# A nanobody against a winged helix-turn-helix protein, residue by residue

Our target was a winged helix-turn-helix domain-containing protein from Alphaproteobacteria.

The target sequence: MLRRQESDYSRRKRVGVTYRFGGWKLRTKTRELHSPRGEAVRLTKVEHALLVAFLDKPQIPLAREHLLQSTRIHEDIFDRSIDVQILRLRKKLELDASSPRMILTQRGRGYVFALPVERD

The starting nanobody, numbered sequentially rather than by an antibody scheme: QVQLQESGGGLVQAGGSLRLSCTVSGRTEDVYPMGWFRQAAGKGREFVAAMNSYIGLTYHTDSVKGRFTISKDSAKNTMYLQMNSLKPEDTAVYYCAHLRQLAPRLSESNVLNWGQGTQVTVSS

Modelled complex:
Amino acid sequence: MLRRQESDYSRRKRVGVTYRFGGWKLRTKTRELHSPRGEAVRLTKVEHALLVAFLDKPQIPLAREHLLQSTRIHEDIFDRSIDVQILRLRKKLELDASSPRMILTQRGRGYVFALPVERD
Amino acid sequence: QVQLQESGGGLVQAGGSLRLSCTVSGRTEDVYPMGWFRQAAGKGREFVAAMNSYIGLTYHTDSVKGRFTISKDSAKNTMYLQMNSLKPEDTAVYYCAHLRQLAPRLSESNVLNWGQGTQVTVSS
Repeated sequence: MLRRQESDYSRRKRVGVTYRFGGWKLRTKTRELHSPRGEAVRLTKVEHALLVAFLDKPQIPLAREHLLQSTRIHEDIFDRSIDVQILRLRKKLELDASSPRMILTQRGRGYVFALPVERD
Repeated sequence: QVQLQESGGGLVQAGGSLRLSCTVSGRTEDVYPMGWFRQAAGKGREFVAAMNSYIGLTYHTDSVKGRFTISKDSAKNTMYLQMNSLKPEDTAVYYCAHLRQLAPRLSESNVLNWGQGTQVTVSS
């Protein structure tokens, strides 16, 4: 029997994935992010890569190096750049970026996405 | 794989208190959502409480809210369920559970791995 199994990673690249979290919706193929009210929110390539990294591993702390690696195919980023990119992402997702409820700082370990995530 | 061992069950009078322990082996650094379920005679397993200390979230089912407290000792890899003001209807086998993620509604379908269970009996 000829067996072909498409990995989750390969399928995700080919057809895209839809993530749902806290009333938000992200379609990775088109990079379309919609708020709970249905408003379209634009993401840079780096912001999109960071968000996907969080949505792939919700409720688990992600180290700054892991986040850096997730963005490497888009541009060169140093450790200081990751913190800036997290702030920019928080400004687009959080009601108050200075009091985040979705992307939490884990001192000494990096950042964690607090909400449960559903994916297709 | 995570292995779970419950302890601390027993017989207690109504109004009394009991603390259950769940020791986690096979992991020393990772925190997964962990929780407690219970099964009364002739019934399915129902959610009691759950937590993830990395995100500071806990959930308790309504019937135990204010009476039961879930907590964790990371140094001992042990999760606790402090049960106060116990009632006869709390009588059940209590199971420690490893969960896929915390969500507003938790059921058996969210459980990746179970402990063996510990009996709690509350007499009137």

Every structure and every effect on binding that follows came from computer predictions of the interface, and none was measured.

## Across the three binding loops

Let's begin in the binder's CDR3, with L to D at position 102. Once this replacement was introduced, the nanobody became a weaker binder in the prediction. It traded a hydrophobic side chain for a short, negatively charged one. Neither version could be placed on the target with confidence, so there were no trustworthy contacts to explain the drop. The starting design remained the reference, by which I mean the best design so far, the one on which each mutant was built and against which it was judged.

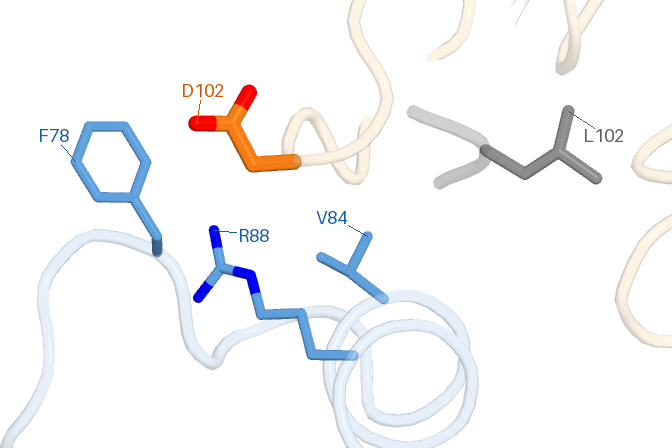
L to D at position 102, with the old binder laid onto the new pose, the old side chain in gray, the new one in orange and target residues F78, V84 and R88 in blue. The close-ups each come from a single predicted structure, whose polar contacts are dashed; a bond that most other predictions lack is treated as absent in the text.

Next to be examined was Y to L at position 54, in CDR2, and predicted binding was diminished by it. Leucine kept some hydrophobic bulk but gave up the aromatic ring and its hydroxyl. The binder's placement was uncertain before and after, so I can't say which loss mattered. The tyrosine stayed.

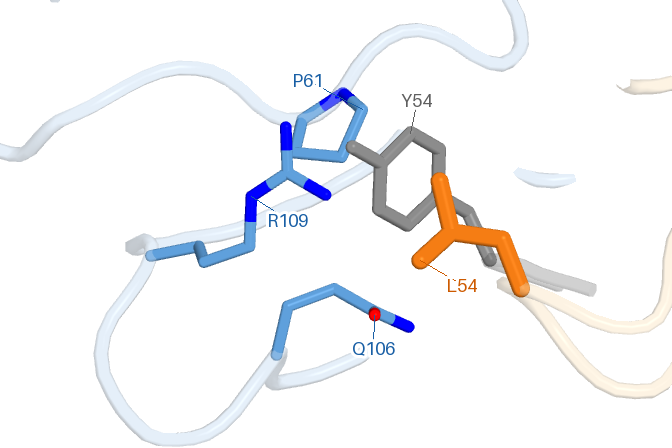
Y to L at position 54, with target residues P61, Q106 and R109.

The bottom line on P to R at position 33, in CDR1, was poorer predicted binding. A compact residue that restricts the backbone gave way to a long, flexible, positively charged one. Again no dependable pose emerged to tell us why, and the replacement was dropped.

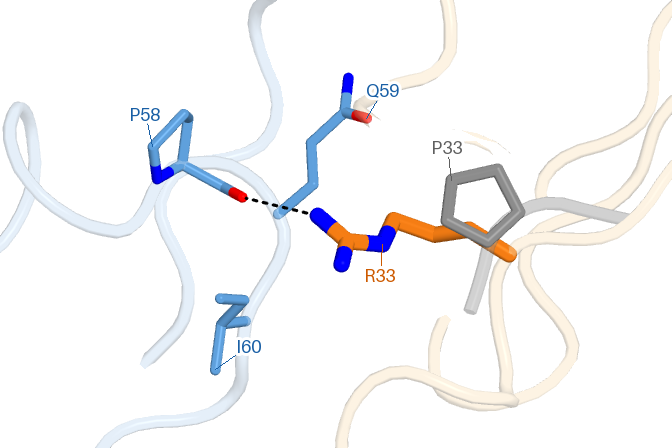
P to R at position 33, with target residues P58, Q59 and I60.

The mutant with Q to I at position 101, back in CDR3, was predicted to be affinity-lowering. Glutamine's side chain can donate and accept hydrogen bonds, and isoleucine's can do neither. With both complexes so uncertain, though, the result could not be tied to any particular bond.

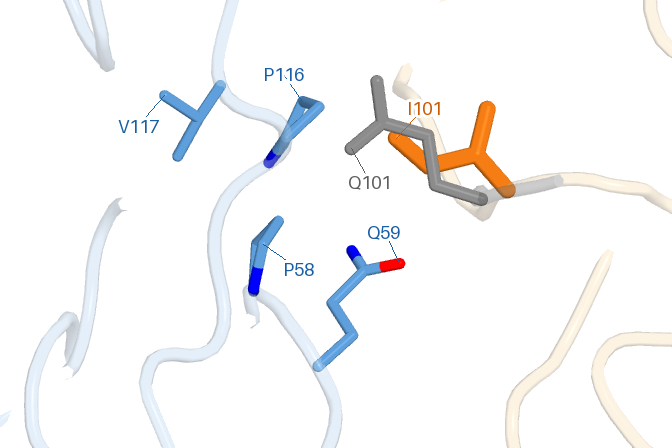
Q to I at position 101, with target residues P58, Q59, P116 and V117.

When Q to L at position 101 was modeled, the complex with the target was destabilized. This mutant also lacked a convincing pose. Two differently shaped hydrophobic residues had now fallen behind glutamine, which hinted that its polar amide was useful here. The starting design was still the reference.

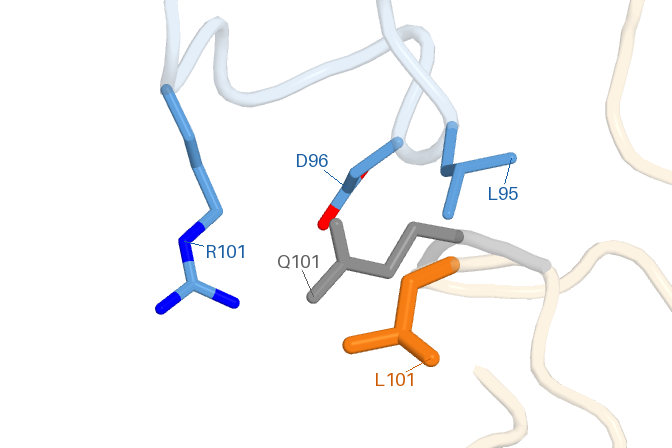
Q to L at position 101, with the old binder laid onto the new pose and target residues L95, D96 and R101 drawn.

## Position 103 in CDR3 and position 54 in CDR2

Then came the binder carrying A to K at position 103, which far outperformed the reference in predicted binding. With alanine there, the nanobody had no well-defined place on the target. With lysine it had one, and K103 lay against the target's P116 while forming a salt bridge with the target's E118.

Think about how a lysine is built: a hydrocarbon stalk that can rest on a proline ring, and a positive tip that can pair with a carboxylate. Alanine has neither the reach nor the charge, so the lysine plausibly gave CDR3 an anchor. This mutant became the reference, and K103 was carried forward.

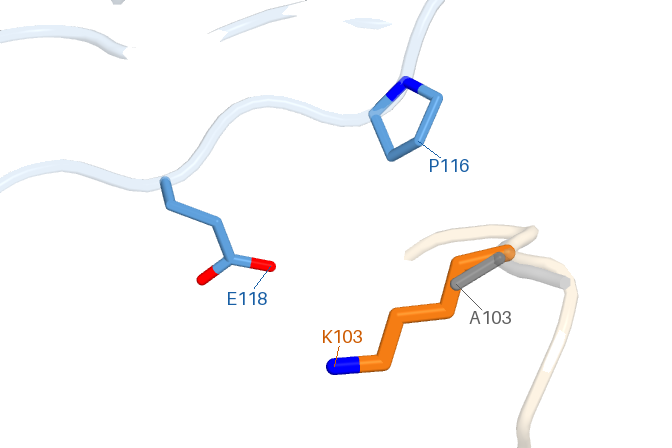
A to K at position 103, with target residues P116 and E118.

Once Y to L at position 54 was introduced into this new reference, the nanobody became a weaker binder by prediction. This time we had contacts to read. The binder's Y54 had rested on the target's P61 and hydrogen-bonded to the target's R109, while its backbone bonded to the target's Q106. Leucine kept only the packing against P61. Hydrophobic contact alone was apparently not enough beside these polar strand residues, and the tyrosine was retained.

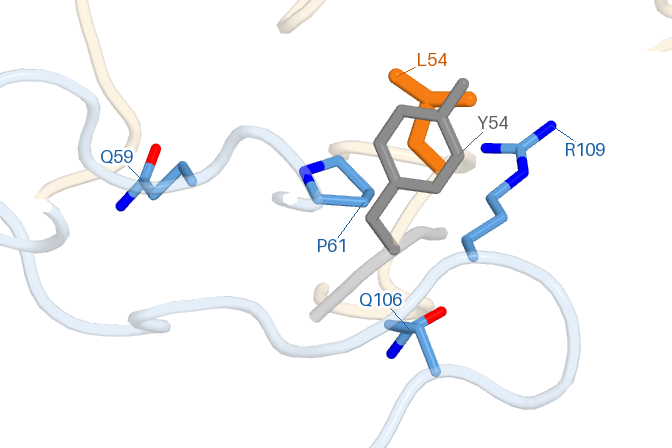
Y to L at position 54, with target residues Q59, P61, Q106 and R109.

At the same site, Y to Q at position 54 was examined, and computed binding was sharply diminished. Where tyrosine had engaged the target's P61, Q106 and R109, the glutamine mutant could no longer be placed reliably at all. Leucine had offered hydrophobic surface without a polar group, and glutamine offered a polar group with little hydrophobic surface. My reading is that this position needed both, as tyrosine supplied them. The reference did not change.

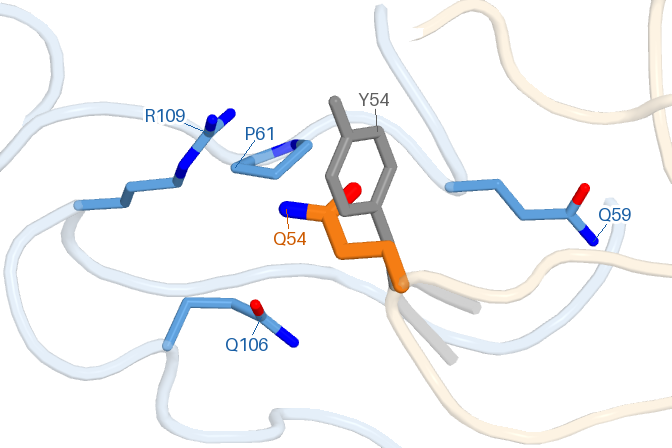
Y to Q at position 54, with the mutant laid onto the earlier design's pose and target residues Q59, P61, Q106 and R109 drawn.

## CDR1 and the target loop around Q59

For P to T at position 33, the bottom line was improved binding in the model. The residue's own contacts did not explain it, since proline only grazed the target's Q59 and threonine did the same. The difference appeared next door, where the binder's Y32 now packed against the target's I60 and P61. Proline's ring constrains the backbone, so removing it may have let CDR1 settle against the target loop. Arginine had also removed that ring without helping, albeit in the starting design, so threonine's small size may have mattered too. T33 joined K103 in the reference.

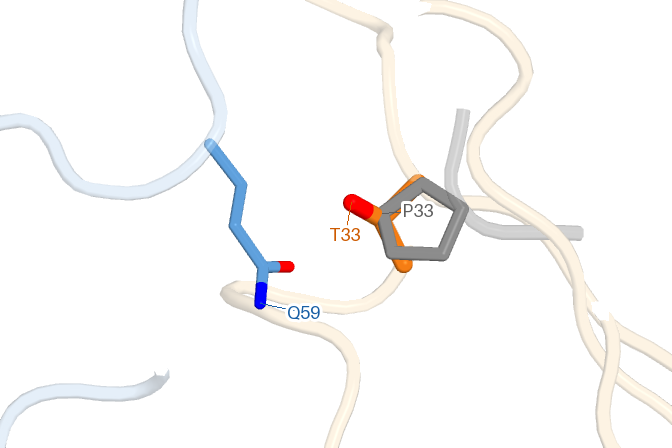
P to T at position 33, with target residue Q59.

The mutant with Y to T at position 32 was predicted to be affinity-enhancing. Tyrosine had leaned on the target's I60 and P61. Threonine let go of P61, kept I60 and added a hydrogen bond to the backbone of the target's Q59. There were gains elsewhere as well: the binder's D30 formed a salt bridge with the target's K57 and packed against I60, and the backbone of the binder's Y54 picked up the bond to Q106 that we had seen in an earlier design.

A short side chain with a hydroxyl probably allowed a closer approach than the large ring did, bringing the target's backbone and K57 within reach. The reference now carried T32, T33 and K103.

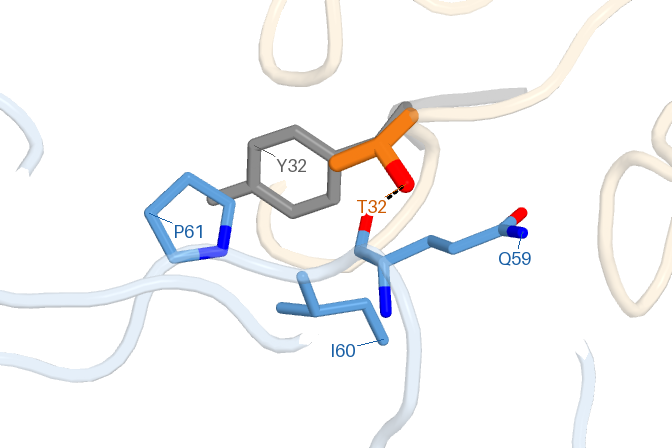
Y to T at position 32, with target residues Q59, I60 and P61.

## From the Q59 loop to the target's C-terminal stretch

When L to V at position 102 was modeled, the complex was strongly destabilized. That looked like a conservative replacement in CDR3, and the residue's backbone hydrogen bond to the target's Q59 did survive. The losses were over in CDR1, where D30 lost its salt bridge with the target's K57, and both D30 and T32 came away from the target's I60. Valine branches right beside the backbone, which may have reshaped CDR3 and tilted the whole binder. Since aspartate had also fared worse here earlier, leucine's particular shape seemed to matter, and it stayed.

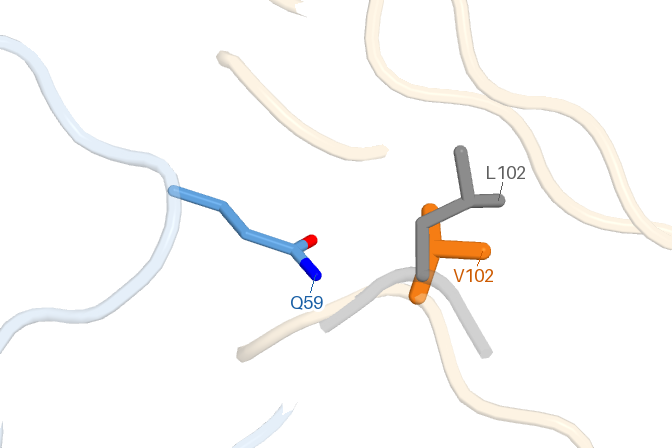
L to V at position 102, with target residue Q59.

Now take the binder carrying I to F at position 55, in CDR2, which fell far short of the reference in predicted binding. Isoleucine had sat against the target's Q59, V112 and A114. Phenylalanine kept all of that and reached L104 too. The binder's Y54 even gained packing against the target's V112, as did its Q101 against the target's P58.

But look at the price. Y54 lost its hydrogen bonds to Q106 and R109, and T32 lost touch with I60. The larger ring seems to have bought extra packing by pushing its neighbors out of line, and hydrogen bonds are unforgiving about distance and angle. The isoleucine was kept.

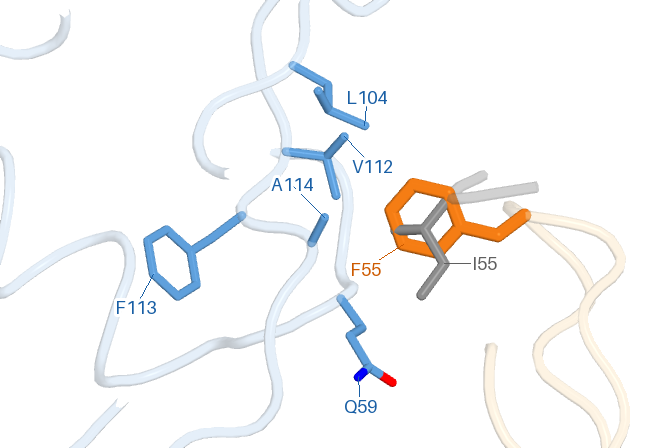
I to F at position 55, with target residues Q59, L104, V112, F113 and A114.

Once K to R at position 103 was introduced, the nanobody was predicted to bind about as tightly as before. Arginine did what lysine had done in CDR3, lying along the target's P116 and pairing with E118. That suggested the site called for a long, positively charged side chain and cared little about the shape of its tip. With no clear gain, the reference kept its lysine.

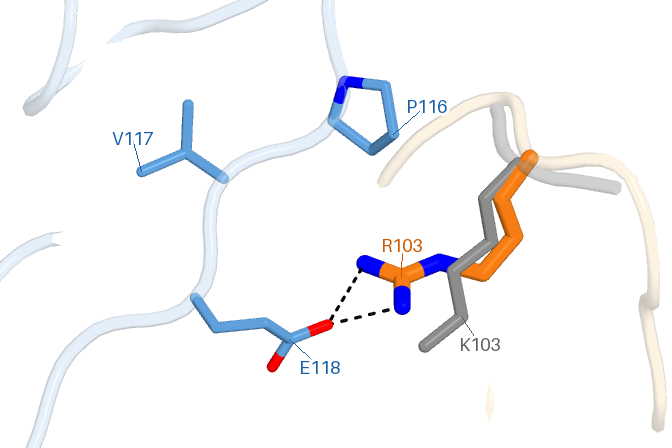
K to R at position 103, with target residues P116, V117 and E118.

Back in CDR1, T to F at position 33 was examined, and predicted binding was greatly diminished by it. Threonine had merely brushed the target's Q59, yet with phenylalanine there was no longer a credible pose from which to read contacts. Both large residues tried here, arginine and phenylalanine, had lost to their references. I would infer that space was tight, even though the position hardly met the target. T33 stayed.

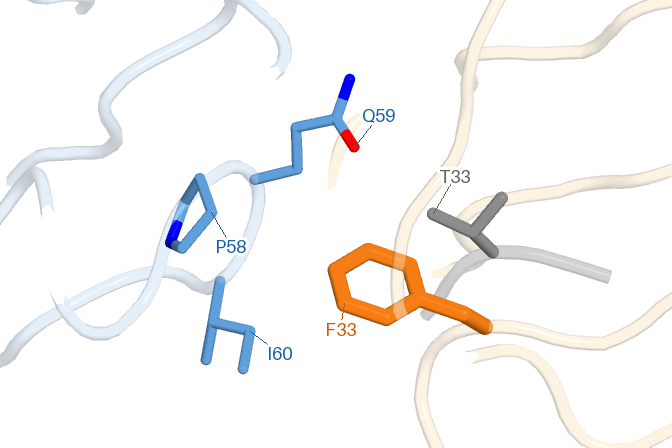
T to F at position 33, with target residues P58, Q59 and I60.

The bottom line on N to L at position 52, in CDR2, was much poorer computed binding. Asparagine had hydrogen-bonded to the backbone of the target's Q59, whereas leucine, similar in shape but nonpolar, could only rest against that residue. The binder's I55 left Q59 and touched L104, and its Q101 gained contact with the target's P58. Meanwhile D30 lost its salt bridge with K57 and its packing against I60. The asparagine's bond had probably helped hold the binder in register along the target loop. The reference stood.

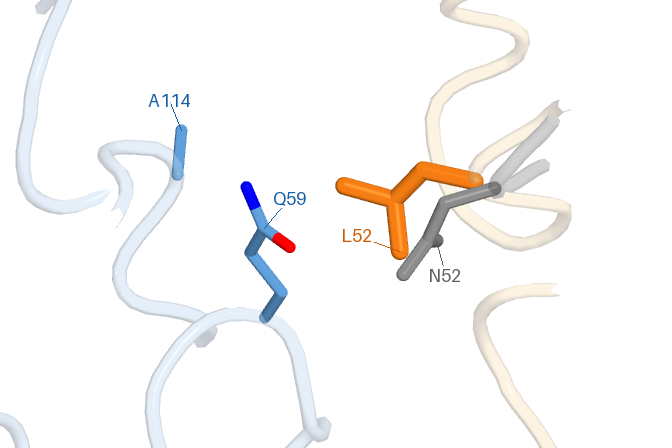
N to L at position 52, with target residues Q59 and A114.

## The interface as a whole

The best design overall carried Y to T at position 32, P to T at position 33 and A to K at position 103. It was predicted to bind far better than the starting nanobody, and its interface was modeled with confidence.

Its sequence: QVQLQESGGGLVQAGGSLRLSCTVSGRTEDVTTMGWFRQAAGKGREFVAAMNSYIGLTYHTDSVKGRFTISKDSAKNTMYLQMNSLKPEDTAVYYCAHLRQLKPRLSESNVLNWGQGTQVTVSS

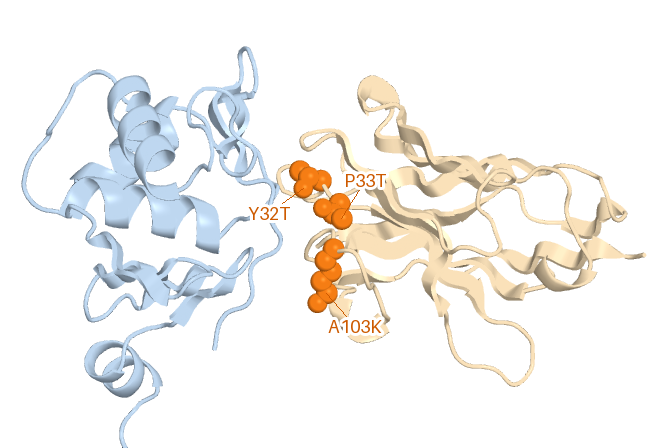
The whole final complex, with the target in pale blue, the binder in pale orange and the side chains that differ from the start as orange spheres.

So what did this target want from a binder? In CDR3, the predictions favored a long, positive side chain at position 103, either lysine or arginine, to cover the target's P116 and pair with E118. They favored glutamine at 101, which in the final model also lay against P116 and hydrogen-bonded to the backbone of the target's V117. Between them they favored leucine at 102, whose backbone bonded to the target's Q59.

Along the target loop from K57 to P61, they favored small polar residues able to bond to the backbone of Q59, namely the binder's T32 and N52. A small residue such as threonine suited position 33, and the acidic D30 paired with K57, although position 30 itself was never varied. Toward the target's strands, they favored tyrosine at 54, for packing and hydrogen bonding across P61, Q106 and R109, and isoleucine at 55, against Q59, V112 and A114.

The predictions argued against bulky residues at 33, an aromatic ring at 32 or 55, hydrophobic substitutes for the amides at 52 and 101, and giving up Y54 or L102. Above all, they favored keeping the hydrogen bonds and salt bridges of all three binder loops in place, even over replacements that added packing.